Engineer: The target is the DNA primase/polymerase bifunctional N-terminal domain-containing protein from Nocardia, or one domain of it.
Target sequence: MHPTRSSEVPVFESCCSPHESAHLLRARYGLPVELFADRLYLTTGHDMEAIVVPSGLSEQVRARLAHLPQATPAIVDPRNRYCTFLTAPTNPYHTVPQPIQHELGFQGVTVPQPGTRVMLPRSDDQFGWHWAYEPTPGRLRLPQRSLVLAAIRLSIYEGADVIPA
Starting binder: DDDDDVNGLLSSKAKKQLAIILDAADDDDDHDDDVLEDYIELFAQIEEQDIRKHHHHHHHHHFSKKELKEIWEDFLHHHRHQ
Every complex discussed here is a computed model, and every binding outcome is a prediction from such models, not a measurement.

Engineer: Take the binder's loop after helix 2 first. What does Asp28→Gln do?

Analyst: It is predicted to impair binding, so the starting design remains the running best. Asp28 packs on the target's Gln144. Gln28 instead hydrogen-bonds to and packs on Ser146, and binder Asp23 gains a salt bridge with target Arg153. The contacts look richer, so they don't explain the loss.

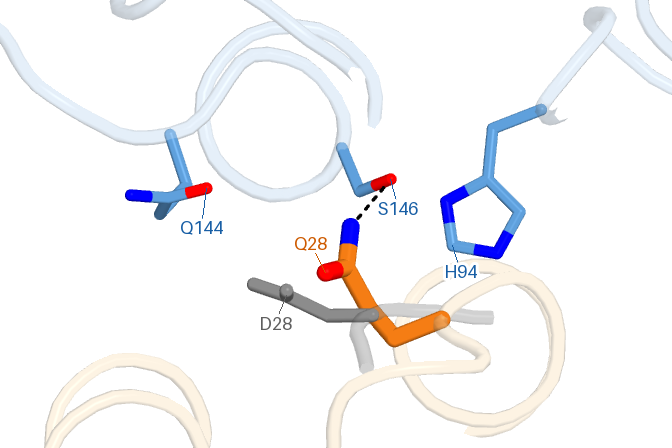
Asp28→Gln in the binder, with the old side chain gray, the new one orange and target residues His94, Gln144 and Ser146 blue. Throughout, dashed lines are the polar contacts of just the one model drawn; the text counts only contacts that most of the models share.

Engineer: On helix 3, what about Gln45→Trp?

Analyst: Predicted affinity is much lower, and the substitution is dropped. Gln45's side chain hydrogen-bonds to the backbone of target Arg64. With Trp45 the model settles on no reliable placement, so there are no new contacts to read. Trp is far bulkier than Gln, which may be the problem.

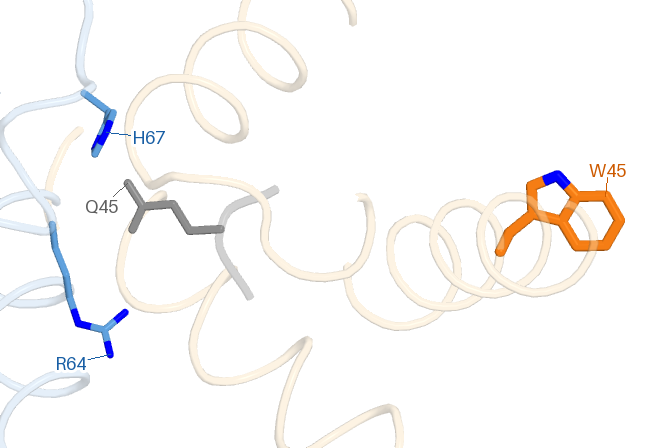
Gln45→Trp laid onto the earlier design's pose, near target residues Arg64 and His67.

Engineer: Next, four substitutions together: Lys16→Leu and Ile20→Trp on helix 2, Asp38→Trp and Gln45→Lys on helix 3.

Analyst: The set is predicted to be severely harmful, and the running best is unchanged. Before it, Lys16 packs on target Tyr157, Ile20 on Arg153, Leu154 and Tyr157, and Asp38 on Leu147, while Gln45 holds the Arg64 backbone. No trustworthy interface is modeled afterwards, and the blame can't be divided among the four.

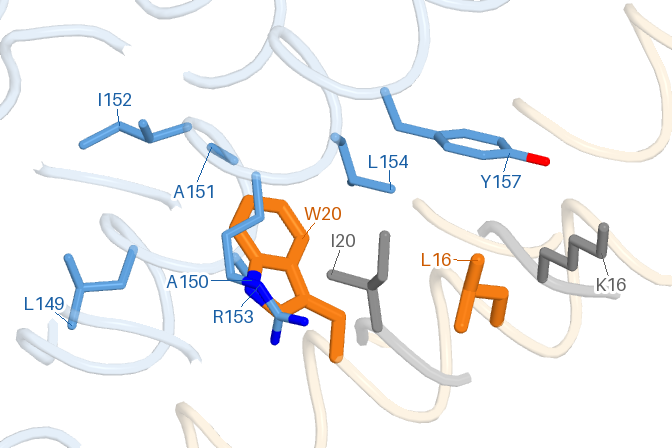
Ile20→Trp and Lys16→Leu laid onto the earlier pose, with target residues including Arg153, Leu154 and Tyr157.

Engineer: And Lys16→Arg, Val35→Thr, Asp38→Ser and Tyr39→Phe, the last three on helix 3?

Analyst: Together they are predicted to be harmless but no improvement, so the running best stays. Arg16 finds no stable partner. Thr35 keeps packing on target Gln144 and adds a hydrogen bond to Gln70. Ser38 packs on Leu68 as well as Leu147. Phe39 loses Tyr39's side-chain hydrogen bond to the Leu147 backbone but still packs on Leu147. Gains and losses may roughly cancel.

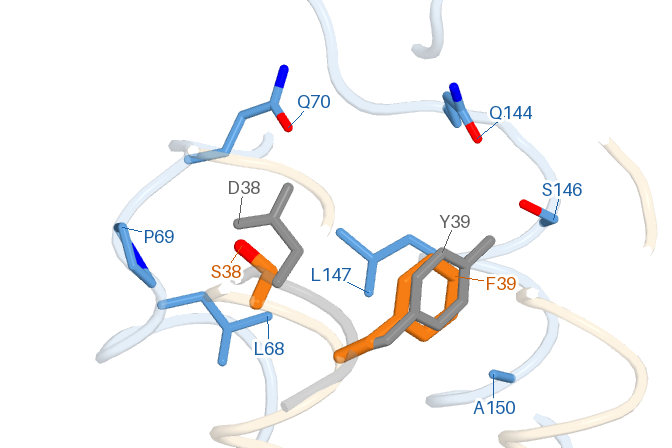
Asp38→Ser and Tyr39→Phe in the binder, beside target residues including Leu68, Gln70, Ser146 and Leu147.

Engineer: What if the set is Lys16→Glu, Asp27→Tyr, Val35→Ala and Tyr39→His?

Analyst: Binding is predicted to be badly impaired, and none of these is kept. The largest contact at stake is Asp27, near the end of helix 2, which hydrogen-bonds to target His94 and Ser146. Lys16 also changes from positive to negative. The model gives no dependable pose, so neither change can be singled out.

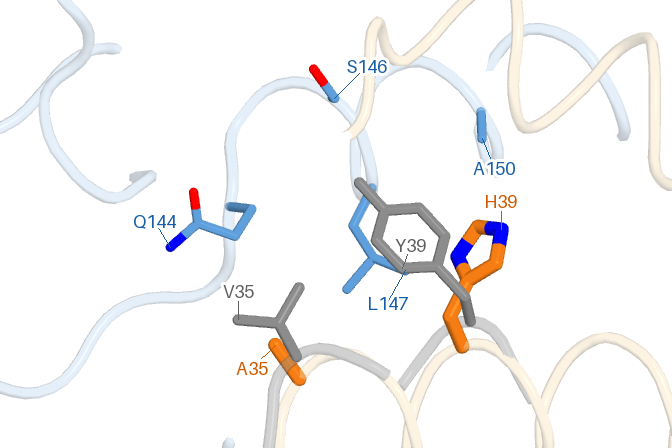
Tyr39→His and Val35→Ala laid onto the earlier pose, near target residues Gln144, Ser146, Leu147 and Ala150.

Engineer: Try helix 3 alone: Asp38→Met.

Analyst: This single substitution is predicted to be very harmful; the running best still has Asp38. That residue packs on target Leu147, and Met38 has no confidently modeled contact. Replacing a charged side chain with a greasy one may suit this spot poorly, even with a leucine nearby.

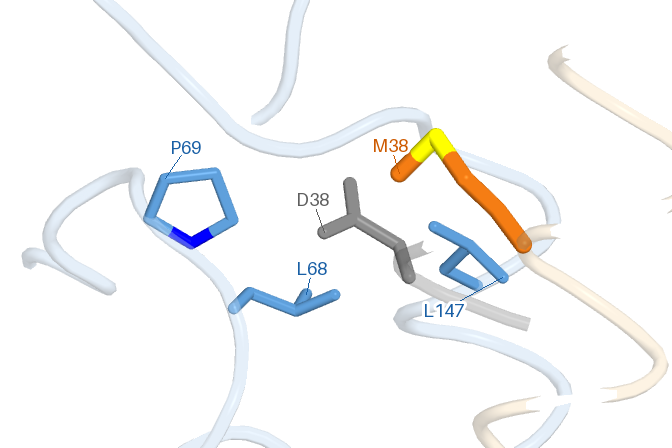
Asp38→Met in the binder, with target residues Leu68, Pro69 and Leu147.

Engineer: Now Gln17→Arg on helix 2, Asp28→Ser in the loop, and Val35→Leu and Gln49→Ile on helix 3.

Analyst: Predicted affinity is lower, and the running best is retained. Gln17 packs on target Leu154 and Tyr157, Asp28 and Val35 both pack on Gln144, and Gln49 only grazes Arg64 and Glu158. The replacements have no reliably placed contacts, so the cause stays open.

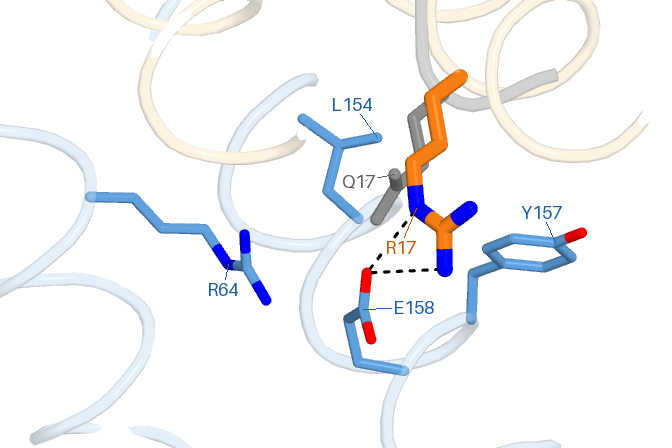
Gln17→Arg in the binder, with target residues Arg64, Leu154, Tyr157 and Glu158.

Engineer: At the start of the helix 2 contact surface, how does Lys13→Arg do?

Analyst: It is predicted to be neutral, and Lys13 stays in the running best. Lys13 packs on target Tyr157 and Asp161; Arg13 keeps Tyr157 and forms a salt bridge with Glu158. Both side chains are positive and both sit near acidic residues, which may be why the exchange costs nothing.

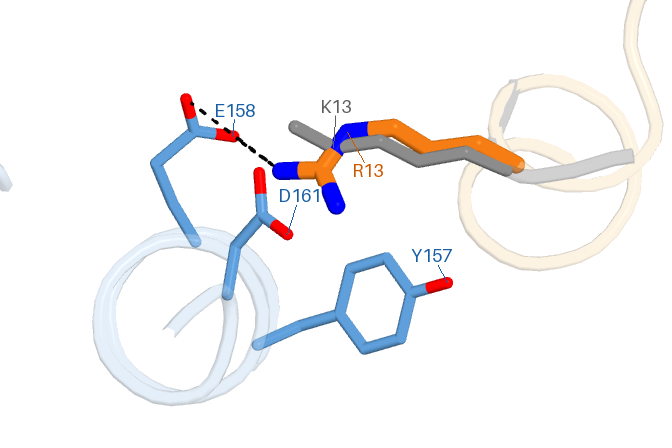
Lys13→Arg in the binder, with target residues Tyr157, Glu158 and Asp161.

Engineer: One helical turn on, what about Lys16→Pro?

Analyst: It is predicted to be strongly harmful and is not carried forward. Lys16's packing on target Tyr157 is replaced by nothing the model can place with confidence. Proline tends to disrupt a helix, so the damage probably reaches beyond this one side chain.

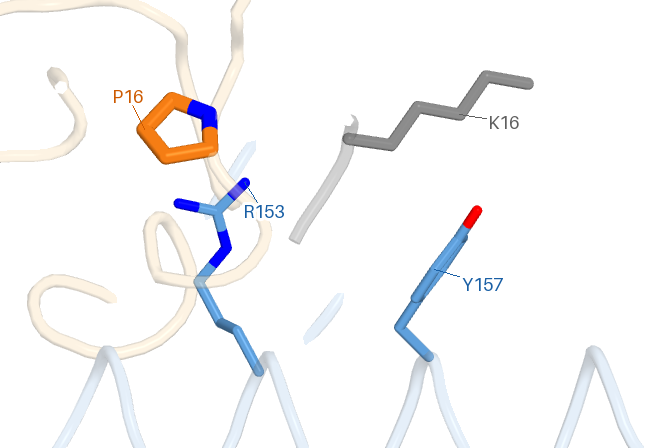
Lys16→Pro laid onto the earlier design's pose, near target residues Arg153 and Tyr157.

Engineer: Then Gln17→Leu, Asp29→Glu in the loop, Tyr39→Phe and Glu47→Ile.

Analyst: As a group they are predicted to improve binding, and all four enter the running best. Leu17 packs on target Leu154 and Tyr157, as Gln17 did, but is a better chemical match for Leu154. Phe39 packs on Ser146 and Leu147. Residues 29 and 47 have no steady contact before or after. The greasier residue 17 may help, but no single substitution is shown to be responsible.

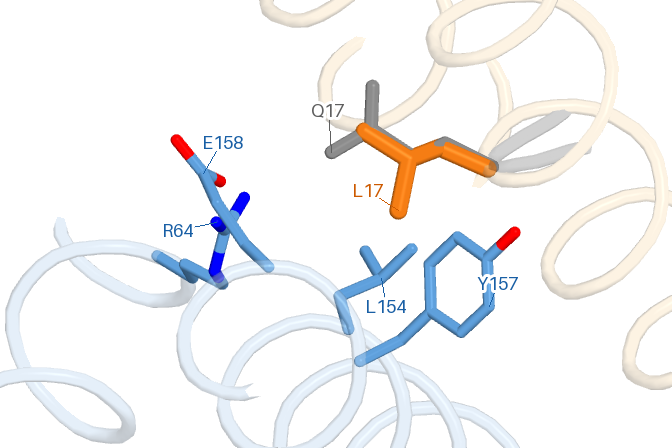
Gln17→Leu in the binder, with target residues Arg64, Leu154, Tyr157 and Glu158.

Engineer: On that new background, what does Lys16→Arg do alone?

Analyst: Predicted affinity is higher, and Arg16 joins the running best. Its contact moves from target Tyr157 to Ile163. Elsewhere, Lys13 gains a side-chain hydrogen bond to the Ala160 backbone, and Gln45 hydrogen-bonds to the Arg64 backbone. The longer Arg keeps the positive charge and may reach Ile163 more easily.

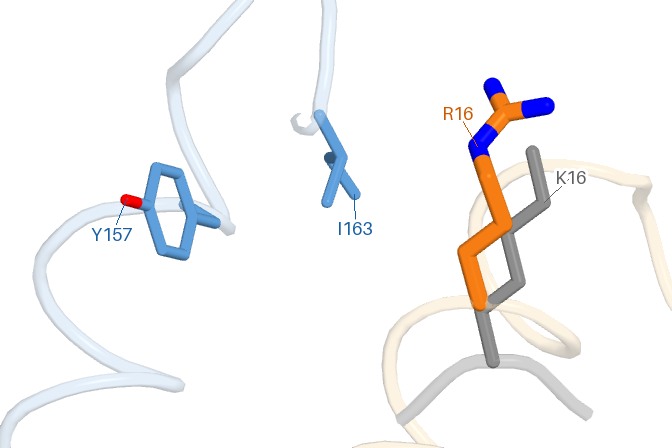
Lys16→Arg in the binder, with target residues Tyr157 and Ile163.

Engineer: Next come Asp28→Glu and Glu29→Lys in the loop, with Leu42→Ile and Ile46→Glu on helix 3.

Analyst: The combination is predicted to be very harmful, leaving the running best alone. Glu28 keeps the hydrogen bond to target Ser146, and Ile42 trades Arg64 and Leu154 for Leu147. Ile46 gives up its packing on Leu154; Glu46 pairs with Arg64 but lies close to Glu158, a like charge. That repulsion may contribute, though the four are not separated.

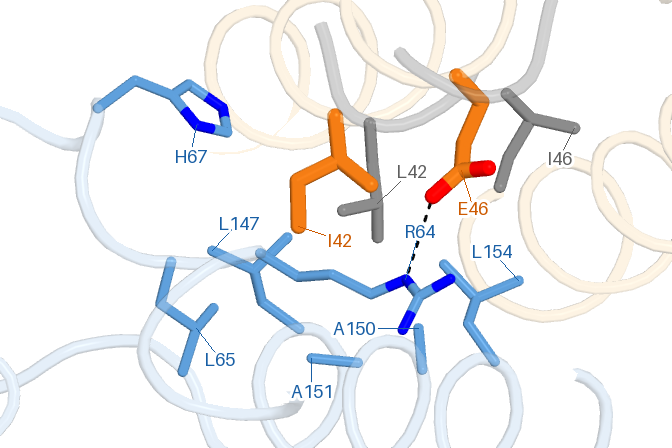
Leu42→Ile and Ile46→Glu in the binder, with target residues including Arg64, Leu147 and Leu154.

Engineer: And Leu17→Glu, Asp38→Glu, Glu41→Asp and Ile46→Ala?

Analyst: Binding is again predicted to be much weaker, and the set is rejected. Glu17 gains a salt bridge with target Arg64 but loses Ile163. Glu38 hydrogen-bonds to Gln70, Asp41 barely meets Leu68, and Ala46 no longer reaches Leu154. Lost hydrophobic packing is a plausible cause, shared across the set.

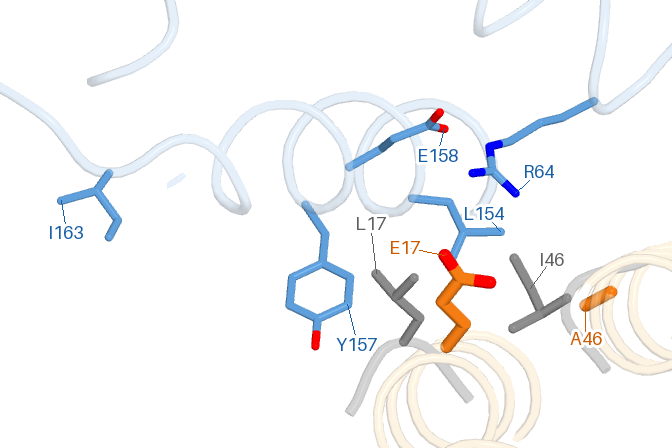
Leu17→Glu and Ile46→Ala in the binder, with target residues Arg64, Leu154, Tyr157, Glu158 and Ile163.

Engineer: Does Gln45→Trp behave differently on the improved background?

Analyst: No, it is still predicted to be severely harmful, and Gln45 is kept. Gln45 now hydrogen-bonds to both the Arg64 backbone and His67 of the target. Trp45 packs on those same two residues without either bond. Packing apparently doesn't repay the lost polar contacts.

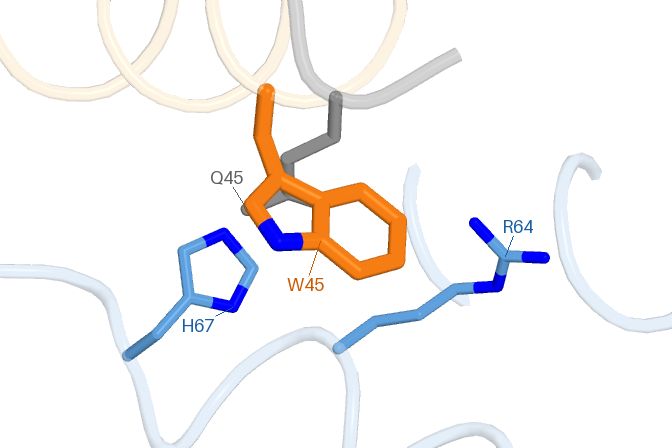
Gln45→Trp in the improved binder, with target residues Arg64 and His67.

Engineer: What about Phe39→Asn on helix 3?

Analyst: This one is predicted to be highly damaging, so Phe39 remains. Phe39 packs on target Ser146 and Leu147, whereas Asn39 hardly meets Leu147. A small polar side chain likely can't replace the aromatic ring's hydrophobic contact.

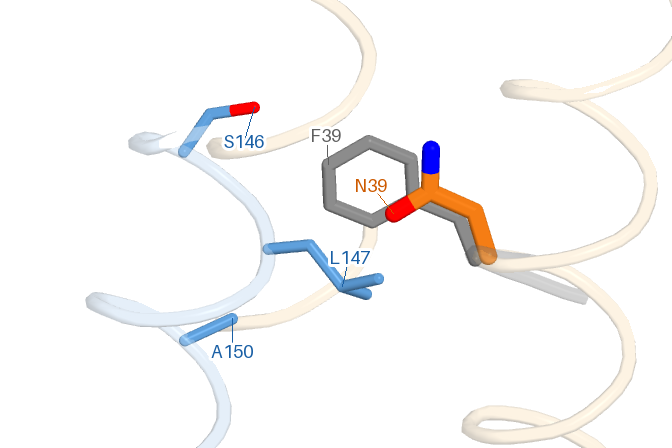
Phe39→Asn in the binder, with target residues Ser146, Leu147 and Ala150.

Engineer: And Asp38→Phe, right beside it?

Analyst: Predicted affinity falls sharply, and Asp38 stays. Phe38 packs on target Leu65, His67, Leu68 and Leu147, more than Asp38 touches. Yet residue 38's backbone hydrogen bond to His67 disappears, as does Gln45's bond to the Arg64 backbone. The bulky ring may disturb its surroundings.

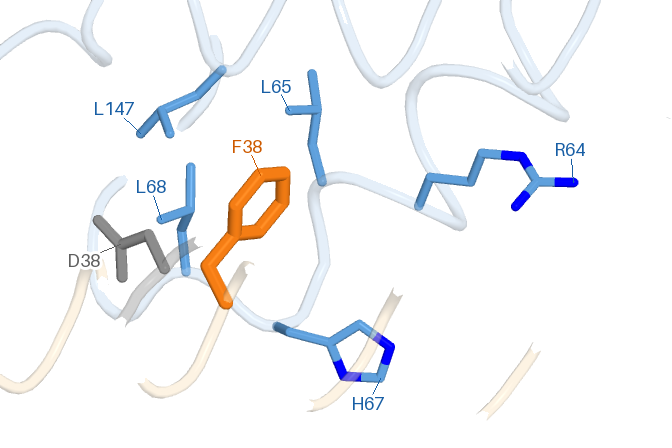
Asp38→Phe in the binder, with target residues Arg64, Leu65, His67, Leu68 and Leu147.

Engineer: Then Lys13→Pro and Leu17→Ile on helix 2, with Asp38→Asn and Leu42→Phe on helix 3.

Analyst: They are predicted to be very harmful together, and the running best is untouched. Lys13's side chain hydrogen-bonds to the backbones of target Tyr157, Glu158 and Ala160, which Pro13 cannot do. No confident arrangement is modeled, so the other three can't be judged.

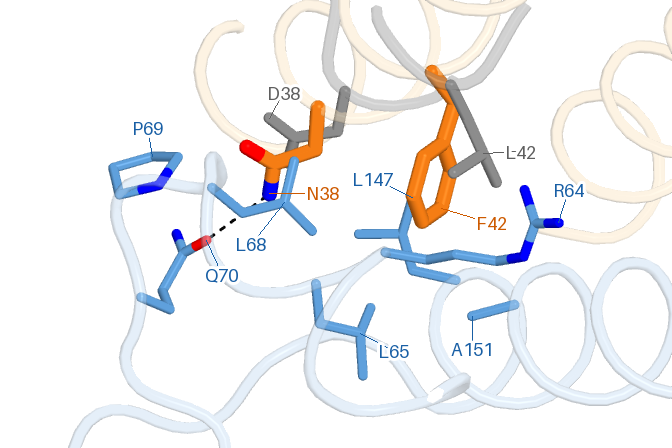
Leu42→Phe and Asp38→Asn in the binder, with target residues including Arg64, Leu68, Gln70 and Leu147.

Engineer: Back in the loop, what does Asp28→Ala do?

Analyst: It is predicted to be helpful and becomes part of the running best. Asp28's hydrogen bond to target Ser146 goes, and Ala28 packs on Gln144. Ile20 adds Ala150 and Tyr157, and Ala24's backbone hydrogen-bonds to Ser146. A small uncharged side chain may simply fit better here.

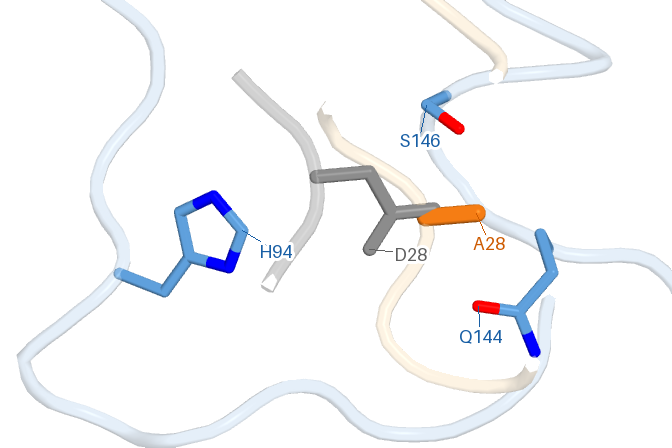
Asp28→Ala in the binder, with target residues His94, Gln144 and Ser146.

Engineer: Which design is the overall best?

Analyst: The one just formed, carrying Arg16, Leu17, Ala28, Glu29, Phe39 and Ile47. Its predicted affinity is far higher than the starting design's, and its interface is modeled with confidence.
Final design: DDDDDVNGLLSSKAKRLLAIILDAADDAEDHDDDVLEDFIELFAQIIEQDIRKHHHHHHHHHFSKKELKEIWEDFLHHHRHQ

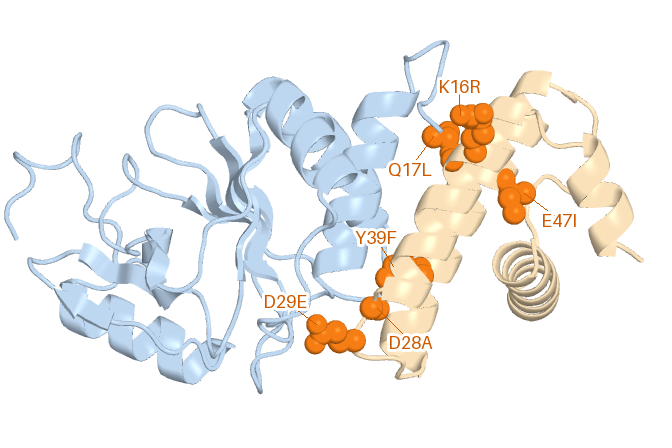
The whole final complex, target pale blue and binder pale orange, with side chains that differ from the start as orange spheres.

Engineer: So what does this target want from a binder?

Analyst: The predictions favor two helices with a greasy core and polar contacts around it. On helix 2, Leu17, Ile20 and Ile21 pack on target Leu154; on helix 3, Leu42 and Ile46 do the same, and Phe39 covers Ser146 and Leu147. Keep position 39 aromatic: Tyr and Phe both serve, while Asn alone is very costly. Charged or shortened side chains at 17 and 46 appear only in losing groups, so caution there is reasonable but unproven.

Around that core, keep a positive side chain at 13, where Lys reaches the backbones of Tyr157, Glu158 and Ala160. Position 16 favors Arg over Lys in the improved background, and proline there is strongly disfavored. Gln45 should stay to hold the Arg64 backbone, since Trp fails on both backgrounds. Asp38 is also worth keeping: Met and Phe each fail alone, though Ser is tolerated within a group.

In the loop, Ala28 is favored over Asp, and Gln is worse than Asp, so a hydrogen bond to Ser146 is no guarantee of gain. Asp27 and Glu29 both hydrogen-bond to His94 in the final model and merit keeping, though neither is tested alone. Above all, the predictions warn against counting contacts: Trp45 and Phe38 both pack well and still lose.